# Antibody mutations against a Streptomyces sigma factor domain protein

The target is an RNA polymerase sigma factor 70 region 4 type 2 domain-containing protein from Streptomyces: MASWVDARGAYRMVLERIVLLSDKQREVMGRCAIAGQPLGDAAKEMGIKAATARVHLCRARQALEDVHEQLRELGVIDTSEGRQ

The starting antibody Fv, with heavy (HC) and light (LC) chains each numbered sequentially: VH: QVQLVQSGAEVKKPGASVKVSCKASGYTFTDYYMHWVRQAPGQGLEWMGTINPKDGKTNYAQKFQGRVSMTRDTSTSTVYMELSSLRYEDTAVYYCARVGGFVIFFGVPIYSTELEYWGQGTLVTVSS VL: QSVLTQPASVSGSPGQSITISCTGTSSDVELDGFVSWYQQHPGKAPKLMIYEDSRRSSGVSSRFSGSKSGNTASLTISGLQAEDEADYYCFSEIDDNIYVFGGGTKLTVL

In silico complex, binder last:
Amino acid sequence: MASWVDARGAYRMVLERIVLLSDKQREVMGRCAIAGQPLGDAAKEMGIKAATARVHLCRARQALEDVHEQLRELGVIDTSEGRQ
Amino acid sequence: QVQLVQSGAEVKKPGASVKVSCKASGYTFTDYYMHWVRQAPGQGLEWMGTINPKDGKTNYAQKFQGRVSMTRDTSTSTVYMELSSLRYEDTAVYYCARVGGFVIFFGVPIYSTELEYWGQGTLVTVSS
Amino acid sequence: QSVLTQPASVSGSPGQSITISCTGTSSDVELDGFVSWYQQHPGKAPKLMIYEDSRRSSGVSSRFSGSKSGNTASLTISGLQAEDEADYYCFSEIDDNIYVFGGGTKLTVL
């Protein structure tokens, strides 16, 4: 288990970065990451194309990429990725 | 390390069907969408469709709806593209191509859309 | 032809910069999905150059750059070299898991 201090610091880093996301980026994250909504369904309810919603989610990932990497290195989250 | 090796050239008559295979290696086969793209002699690239190897779901270009079938065999890490009712204009090089990556971002899978790895191509000639 | 419009050809001299455009049709296709760009030399499979509008693929020269503004994506090649002579294609998702290539642009280095 990560130390209490490390976990609290990691949580604060994510919160500080969420404010940098656009309204659309935050909405897609909220629908998909928190509510577990399939991306296509989220897009339909937001009145945008699935391709657009995918861009918003990917841009959110890009904006949070360094925090995501720090959280992985601290062992606070597990993430999977493949790019070769 | 990632390799996509396609089946050999085919010669078919109009009205026949062709089935091209694409064997993948060097990565976890089910984690990446596979696309099929063709190119007629002297022409540009034409997207035909995509398959998710995890569940076998497909999406096809409207032009090929009803004539194309994309399948996969996870035990051999192979995708297939079958084109039926062949016409002379179906003469082309057929490529399989794998998307560049994926990430799980706070529990949400994000699949990339760019075609990073390409098979060597399979020439299909439709001739009487 | 394709719903993504590219000029049929562009040309430039060694050392110059050139730009290849990729534009969606305004009424039927919006270019709001990620755009990727491919280089193809004669007789070879295409090679990914740019993805996610502006990111270079691994091993691609920094002379290649991509951008997107409104309904138009652009591939810019600076410091033009003879080996850049090839066909170039844009590629994008135009509907849920439905994709299209642009019609292609032949780049000639004079």
């Amino acid at each position: 288990m990560a130390s209490w201090v490390d976990a609290r610091g990691a949580y604060r880093m994510v919160l500080e970065r969420i404010v940098l996301l656009s309204d659309k980026q935050r909405e897609v994250m909220g629908r998909c990451a928190i509510a577990g909504q399939p991306l296509g369904d989220a897009a339909k309810e937001m009145g945008i194309k699935a391709a657009t919603a995918r861009v918003h989610l990917c841009r959110a990932r890009q904006a949070l990429e360094d925090v995501h990497e720090q959280l992985r290195e601290l062992g606070v989250i597990d993430t999977s990725e493949g790019r070769q | 390390q990632v390799q996509l090796v396609q089946s050999g050239a085919e010669v078919k008559k109009p009205g026949a069907s062709v089935k091209v295979s694409c064997k993948a290696s060097g990565y976890t086969f089910t984690d990446y969408y596979m696309h099929w793209v063709r190119q007629a002699p002297g022409q540009g690239l034409e997207w035909m469709g995509t398959i998710n190897p995890k569940d076998g779901k497909t999406n096809y270009a409207q032009k090929f709806q009803g004539r194309v079938s994309m399948t996969r065999d996870t035990s051999t890490s192979t995708v297939y593209m079958e084109l039926s009712s062949l016409r002379y204009e179906d003469t082309a090089v057929y490529y399989c191509a794998r998307v560049g990556g994926f990430v799980i971002f706070f529990g949400v899978p994000i699949y990339s859309t760019e075609l990073e790895y390409w098979g060597q191509g399979t020439l299909v000639t439709v001739s009487s | 032809q394709s719903v993504l419009t590219q000029p049929a050809s562009v040309s430039g001299s060694p050392g110059q910069s050139i730009t290849i455009s990729c534009t969606g049709t305004s009424s039927d296709v919006e270019l709001d999905g990620f755009v990727s760009w491919y280089q193809q030399h004669p007789g070879k499979a295409p090679k990914l150059m740019i993805y996610e509008d502006s990111r270079r693929s691994s091993g691609v020269s920094s002379r290649f750059s991509g951008s997107k503004s409104g309904n138009t994506a652009s591939l810019t090649i600076s410091g033009l070299q003879a080996e850049d002579e090839a066909d170039y294609y844009c590629f994008s998702e135009i509907d849920d898991n439905i994709y299209v290539f642009g019609g292609g642009t032949k780049l000639t280095v004079l």

All structures here are computed rather than measured, so every effect on binding is a prediction too.

## HC CDR3 and the neighboring LC surface

Problem: HC F105 nestles among target M29, L57, A60, R61, L64 and H68, while LC I94 grazes target K49. What do HC F105R and LC I94L do to the starting design?

Solution: Predicted affinity decreases, so the starting design remains the template, the best design so far. The mutant cannot be placed reliably on the target. A positive charge probably suits this largely nonpolar patch poorly, though the LC mutation may contribute.

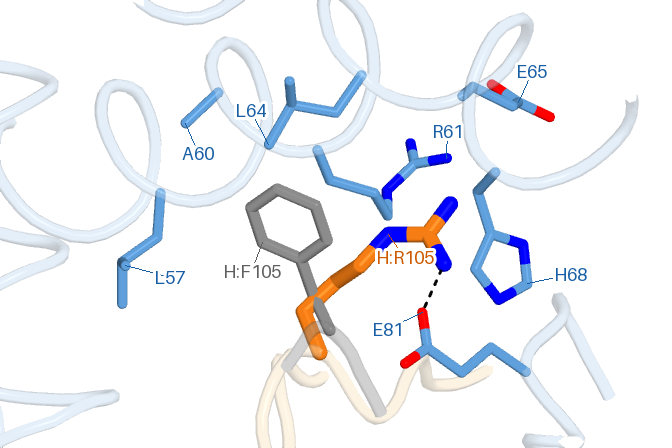
HC F105R, with the old side chain gray and the new one orange, near target L57, R61, L64 and H68 in blue. The close-ups each come from a single predicted structure, whose polar contacts are dashed; the discussion ignores those that don't recur across predictions.

Problem: HC F102 lies along target S80, E81 and G82, sharing a backbone hydrogen bond with G82, and HC V108 touches target A33. How does HC F102Y with HC V108I fare?

Solution: It matches the template in silico and is not kept. The isoleucine adds target C32 and L57, while the tyrosine retains only G82 and HC Y117 loses packing against target Q84. Gains and losses may cancel.

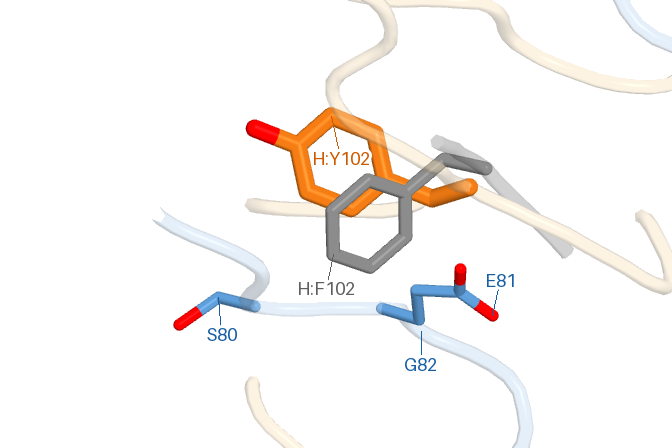
HC F102Y beside target S80, E81 and G82.

Problem: HC G100 skims target G82, R83 and Q84, the same terminal tail that HC F102 holds. What follows from HC G100A with HC F102L?

Solution: Predicted affinity is about the same, and the template stays. Both new residues touch the tail only lightly, and HC I104 loses its backbone hydrogen bond to target S80. This particular grip seems to contribute little.

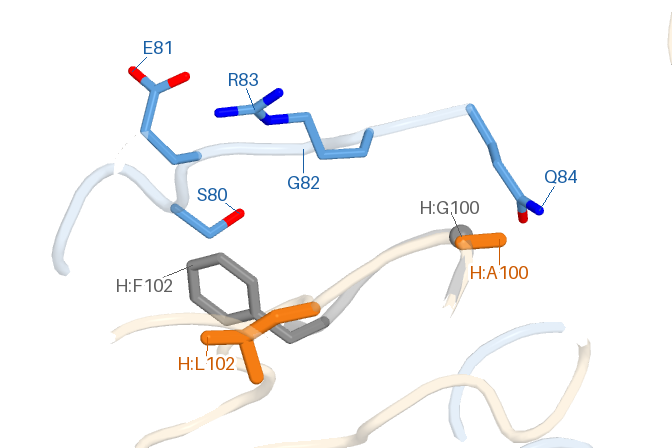
HC F102L and G100A along target S80 to Q84.

Problem: HC F106 rests against target M29 and H68. What if HC F106P accompanies HC F102L at the tail?

Solution: The mutant is a far poorer predicted binder and is dropped. No trustworthy bound structure emerges. Since HC F102L is tolerated in the previous pair, proline is the likelier cause: it removes an aromatic ring and constrains the loop's backbone.

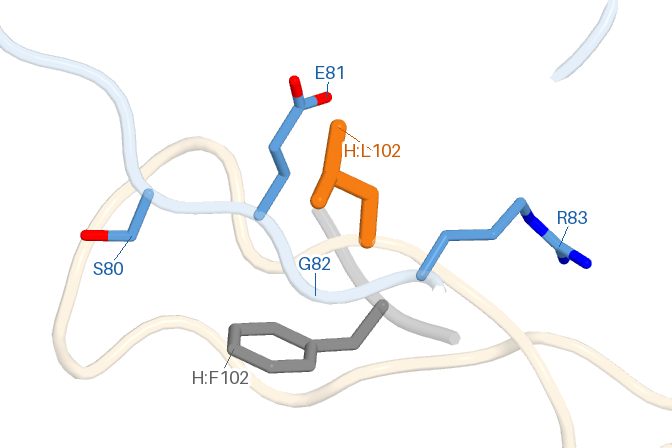
HC F102L, superimposed on the template's pose, near target S80 to R83.

Problem: HC F105 occupies the nonpolar patch, and LC E52 hydrogen-bonds to target Q62. How do HC F105Y and LC E52Y perform?

Solution: Predicted affinity decreases sharply, leaving the template in place. Without a reliable pose, contacts cannot explain why. Burying a hydroxyl could be costly, as could replacing an acid with a bulky ring.

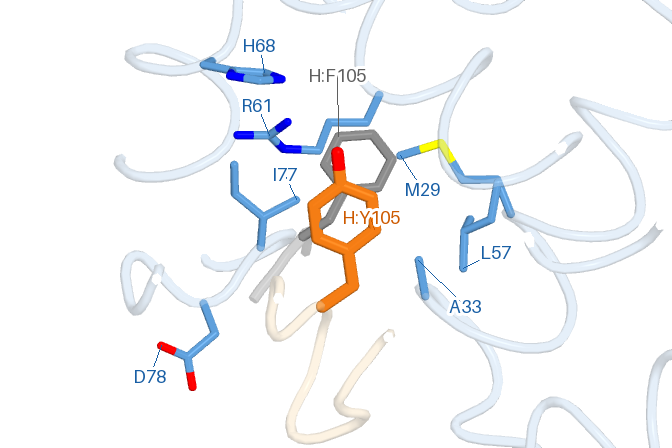
HC F105Y near target M29, L57, R61 and H68.

## The LC loops and the arginine-rich helix

Problem: LC Y51 leans on target R83, and LC N97 brushes target R54. What is the effect of LC Y51S with LC N97D?

Solution: The mutant ties in silico and is set aside. The serine loses R83, and the aspartate still only brushes R54. New hydrogen bonds from LC I94 and LC D96 to target K49 and A50, respectively, may compensate.

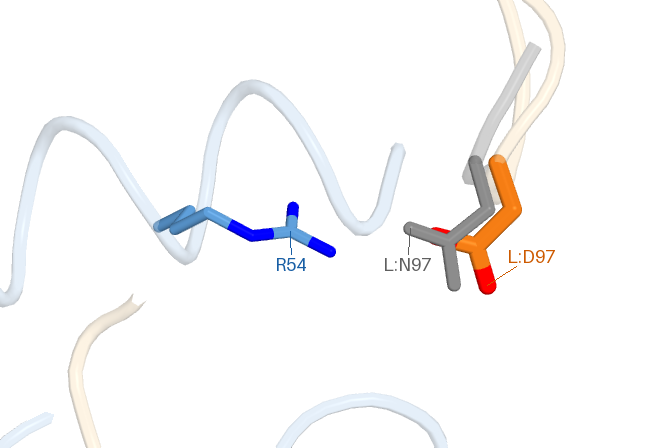
LC N97D beside target R54.

Problem: HC V103 contacts target R61 and E81, while LC F34 covers target V55, C58 and R59. What comes of HC V103E with LC F34L?

Solution: Predicted affinity increases, and this mutant becomes the template. HC E103 and LC E52 both gain salt bridges to target R61, and the leucine fits against target R54, V55 and C58. Pairing with R61 plausibly outweighs the new glutamate's repulsion from target E81, but either mutation could supply the gain.

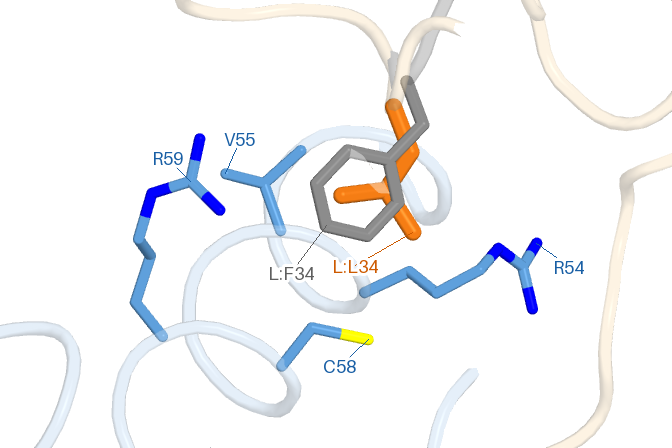
LC F34L against target R54, V55, C58 and R59.

Problem: HC R98 hydrogen-bonds to target Q84. LC E93 touches target A51 and forms a salt bridge with target R54. How does HC R98V with LC E93Q compare?

Solution: It underperforms in silico and is discarded. The valine loses the Q84 bond, and the glutamine keeps A51 but offers R54 only a neutral hydrogen bond. Either loss could matter.

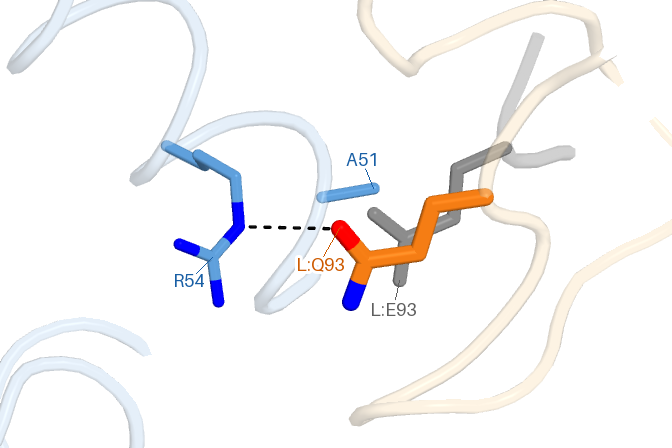
LC E93Q near target A51 and R54.

Problem: LC L34 meets target R54, V55 and C58, and LC E93 pairs with that same arginine. What happens with LC L34M and LC E93Y?

Solution: The result is a poorer predicted binder, so the template stands. The methionine contacts target C58 and R59, while the tyrosine keeps only target A51. Both mutants lacking the acid at LC 93 fall behind, suggesting that its salt bridge matters, though neither isolates it.

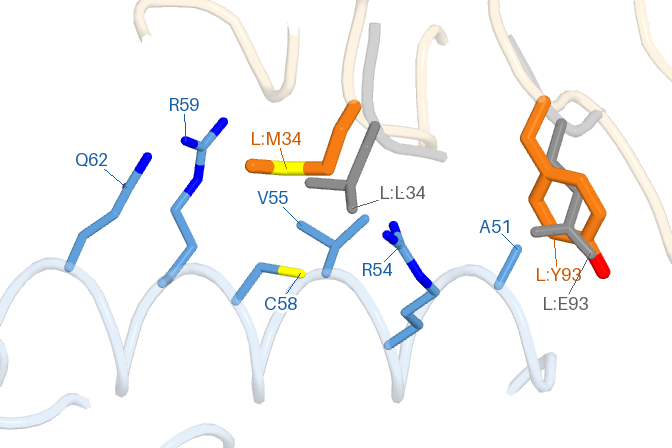
LC L34M and E93Y near target A51, R54, V55, C58 and R59.

Problem: Neither LC E30 nor LC L31 touches the target consistently. What do LC E30H and LC L31V change?

Solution: Predicted affinity holds level, and the template is retained. The new residues also make no lasting contact, which probably explains the tie.

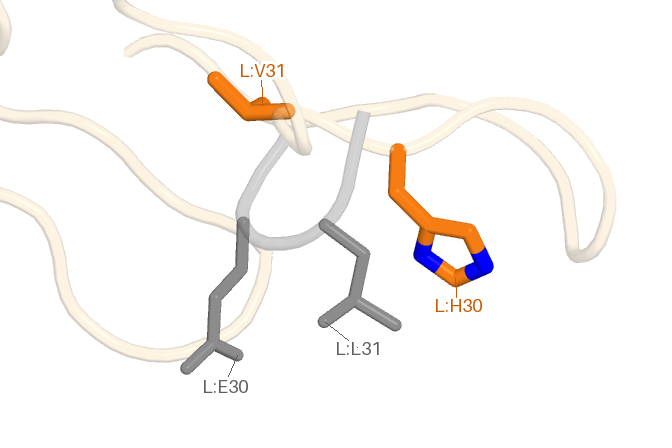
LC E30H and L31V, with the template superimposed on the mutant's pose and no target residue close enough to draw.

Problem: HC G100 now grazes only target R83, and LC L34 sits against target R54, V55 and C58. How does HC G100A with LC L34Y fare?

Solution: This mutant underperforms in silico and is not kept. The tyrosine loses R54, and salt bridges disappear between LC E52 and target R61 and between LC D53 and target R59. HC G100A is tolerated in an earlier pair, so the larger ring may be disturbing its neighbors.

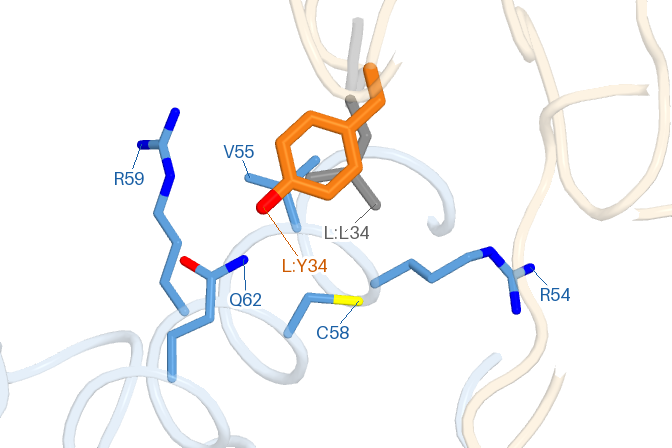
LC L34Y near target R54, V55, C58 and R59.

## The target's tail and LC CDR1 and CDR2

Problem: HC I104 lightly touches target H68 and S80, as LC G33 does target A51 and V55. What results from HC I104W with LC G33A?

Solution: The mutant is a better predicted binder and takes over as template. The tryptophan lies against target E81 and Q84 and shares a backbone hydrogen bond with G82, while HC F102 gains one with target Q84. The alanine's contacts stay slight, so a better-held tail is the likelier reason, although the mutations are not tested separately.

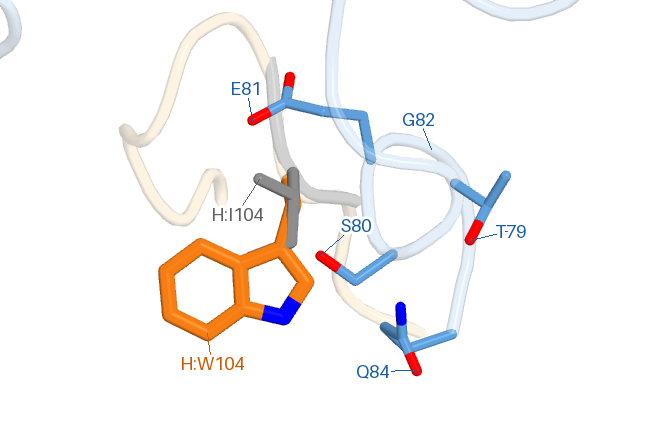
HC I104W beside target S80, E81, G82 and Q84.

Problem: LC L31 has no stable partner. LC R55 forms a salt bridge with target E65 but sits near the like charges of target R61 and R83. What do LC L31D and LC R55Y do?

Solution: Together they outperform the template in silico and are carried forward. The aspartate hydrogen-bonds to target T52, and the tyrosine rests on target Q62 and E65, hydrogen-bonding to the latter. LC D32 and LC A33 also engage target R59. Added polar contacts and relief of repulsion may both help.

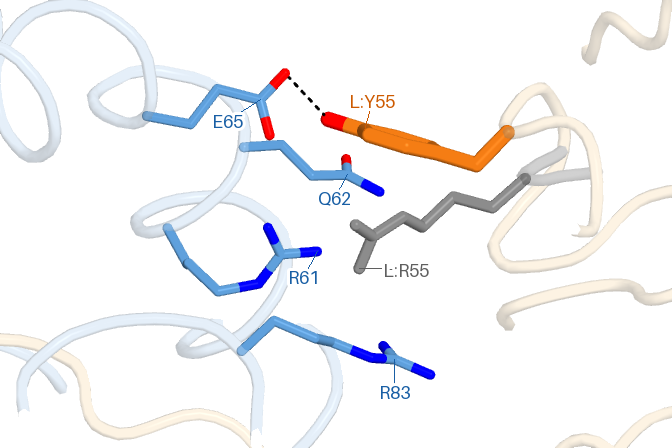
LC R55Y among target R61, Q62, E65 and R83.

Problem: LC D32 touches target V55 and pairs with target R59, while LC Y55 contacts target Q62 and E65. How does LC D32E with LC Y55R compare?

Solution: Predicted affinity decreases, and the template is unchanged. The longer acid loses the R59 salt bridge. The arginine bridges to E65 again but returns positive charge beside target R61 and R83. Both effects plausibly hurt.

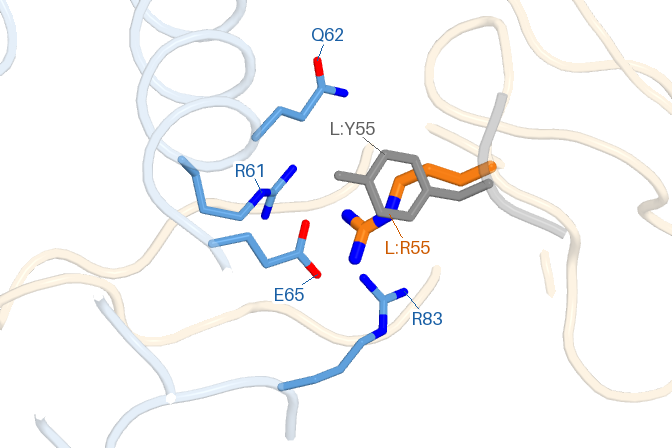
LC Y55R among target R61, Q62, E65 and R83.

Problem: HC G100 skims target R83. LC E52 touches target C58, pairs with R61 and hydrogen-bonds to Q62. What follows from HC G100D with LC E52M?

Solution: The mutant is a far poorer predicted binder and is rejected. The aspartate gains a salt bridge to R83, but the methionine keeps only packing against C58 and Q62. The binder shifts, and HC F102 releases target Q84. Lost polar bonds at LC 52, crowding at HC 100, or both may be responsible.

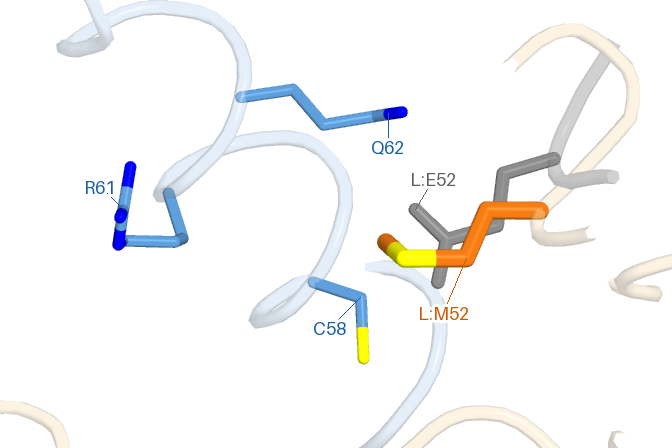
LC E52M near target C58, R61 and Q62.

## The whole interface

The best design, a far better predicted binder than the start, carries HC V103E and I104W with LC L31D, G33A, F34L and R55Y: VH: QVQLVQSGAEVKKPGASVKVSCKASGYTFTDYYMHWVRQAPGQGLEWMGTINPKDGKTNYAQKFQGRVSMTRDTSTSTVYMELSSLRYEDTAVYYCARVGGFEWFFGVPIYSTELEYWGQGTLVTVSS VL: QSVLTQPASVSGSPGQSITISCTGTSSDVEDDALVSWYQQHPGKAPKLMIYEDSYRSSGVSSRFSGSKSGNTASLTISGLQAEDEADYYCFSEIDDNIYVFGGGTKLTVL

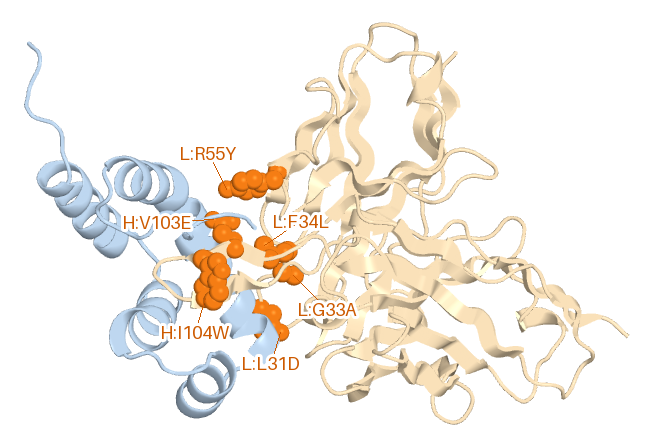
The final complex, with the target pale blue, the binder pale orange and mutated side chains as orange spheres.

The final interface is modeled with moderate confidence, and because the mutations come in pairs, individual preferences are inferences.

At the target's nonpolar patch, the predictions favor phenylalanines at HC 105 and 106, supported by aliphatic side chains at HC 108 and 110. Along the tail they favor tryptophan at HC 104 and backbone hydrogen bonds from HC 102 and 104.

On the charged helix, they favor acids: HC E103 and LC E52 for target R61, LC E93 for target R54, and LC D32 and LC D53 for target R59. Leucine at LC 34, tyrosine at LC 55 and aspartate at LC 31 complete this surface.

The predictions argue against charge or a hydroxyl at HC 105, proline at HC 106, larger side chains at LC 34, arginine at LC 55, lengthening LC D32, and giving up the acids at LC 52 and 93.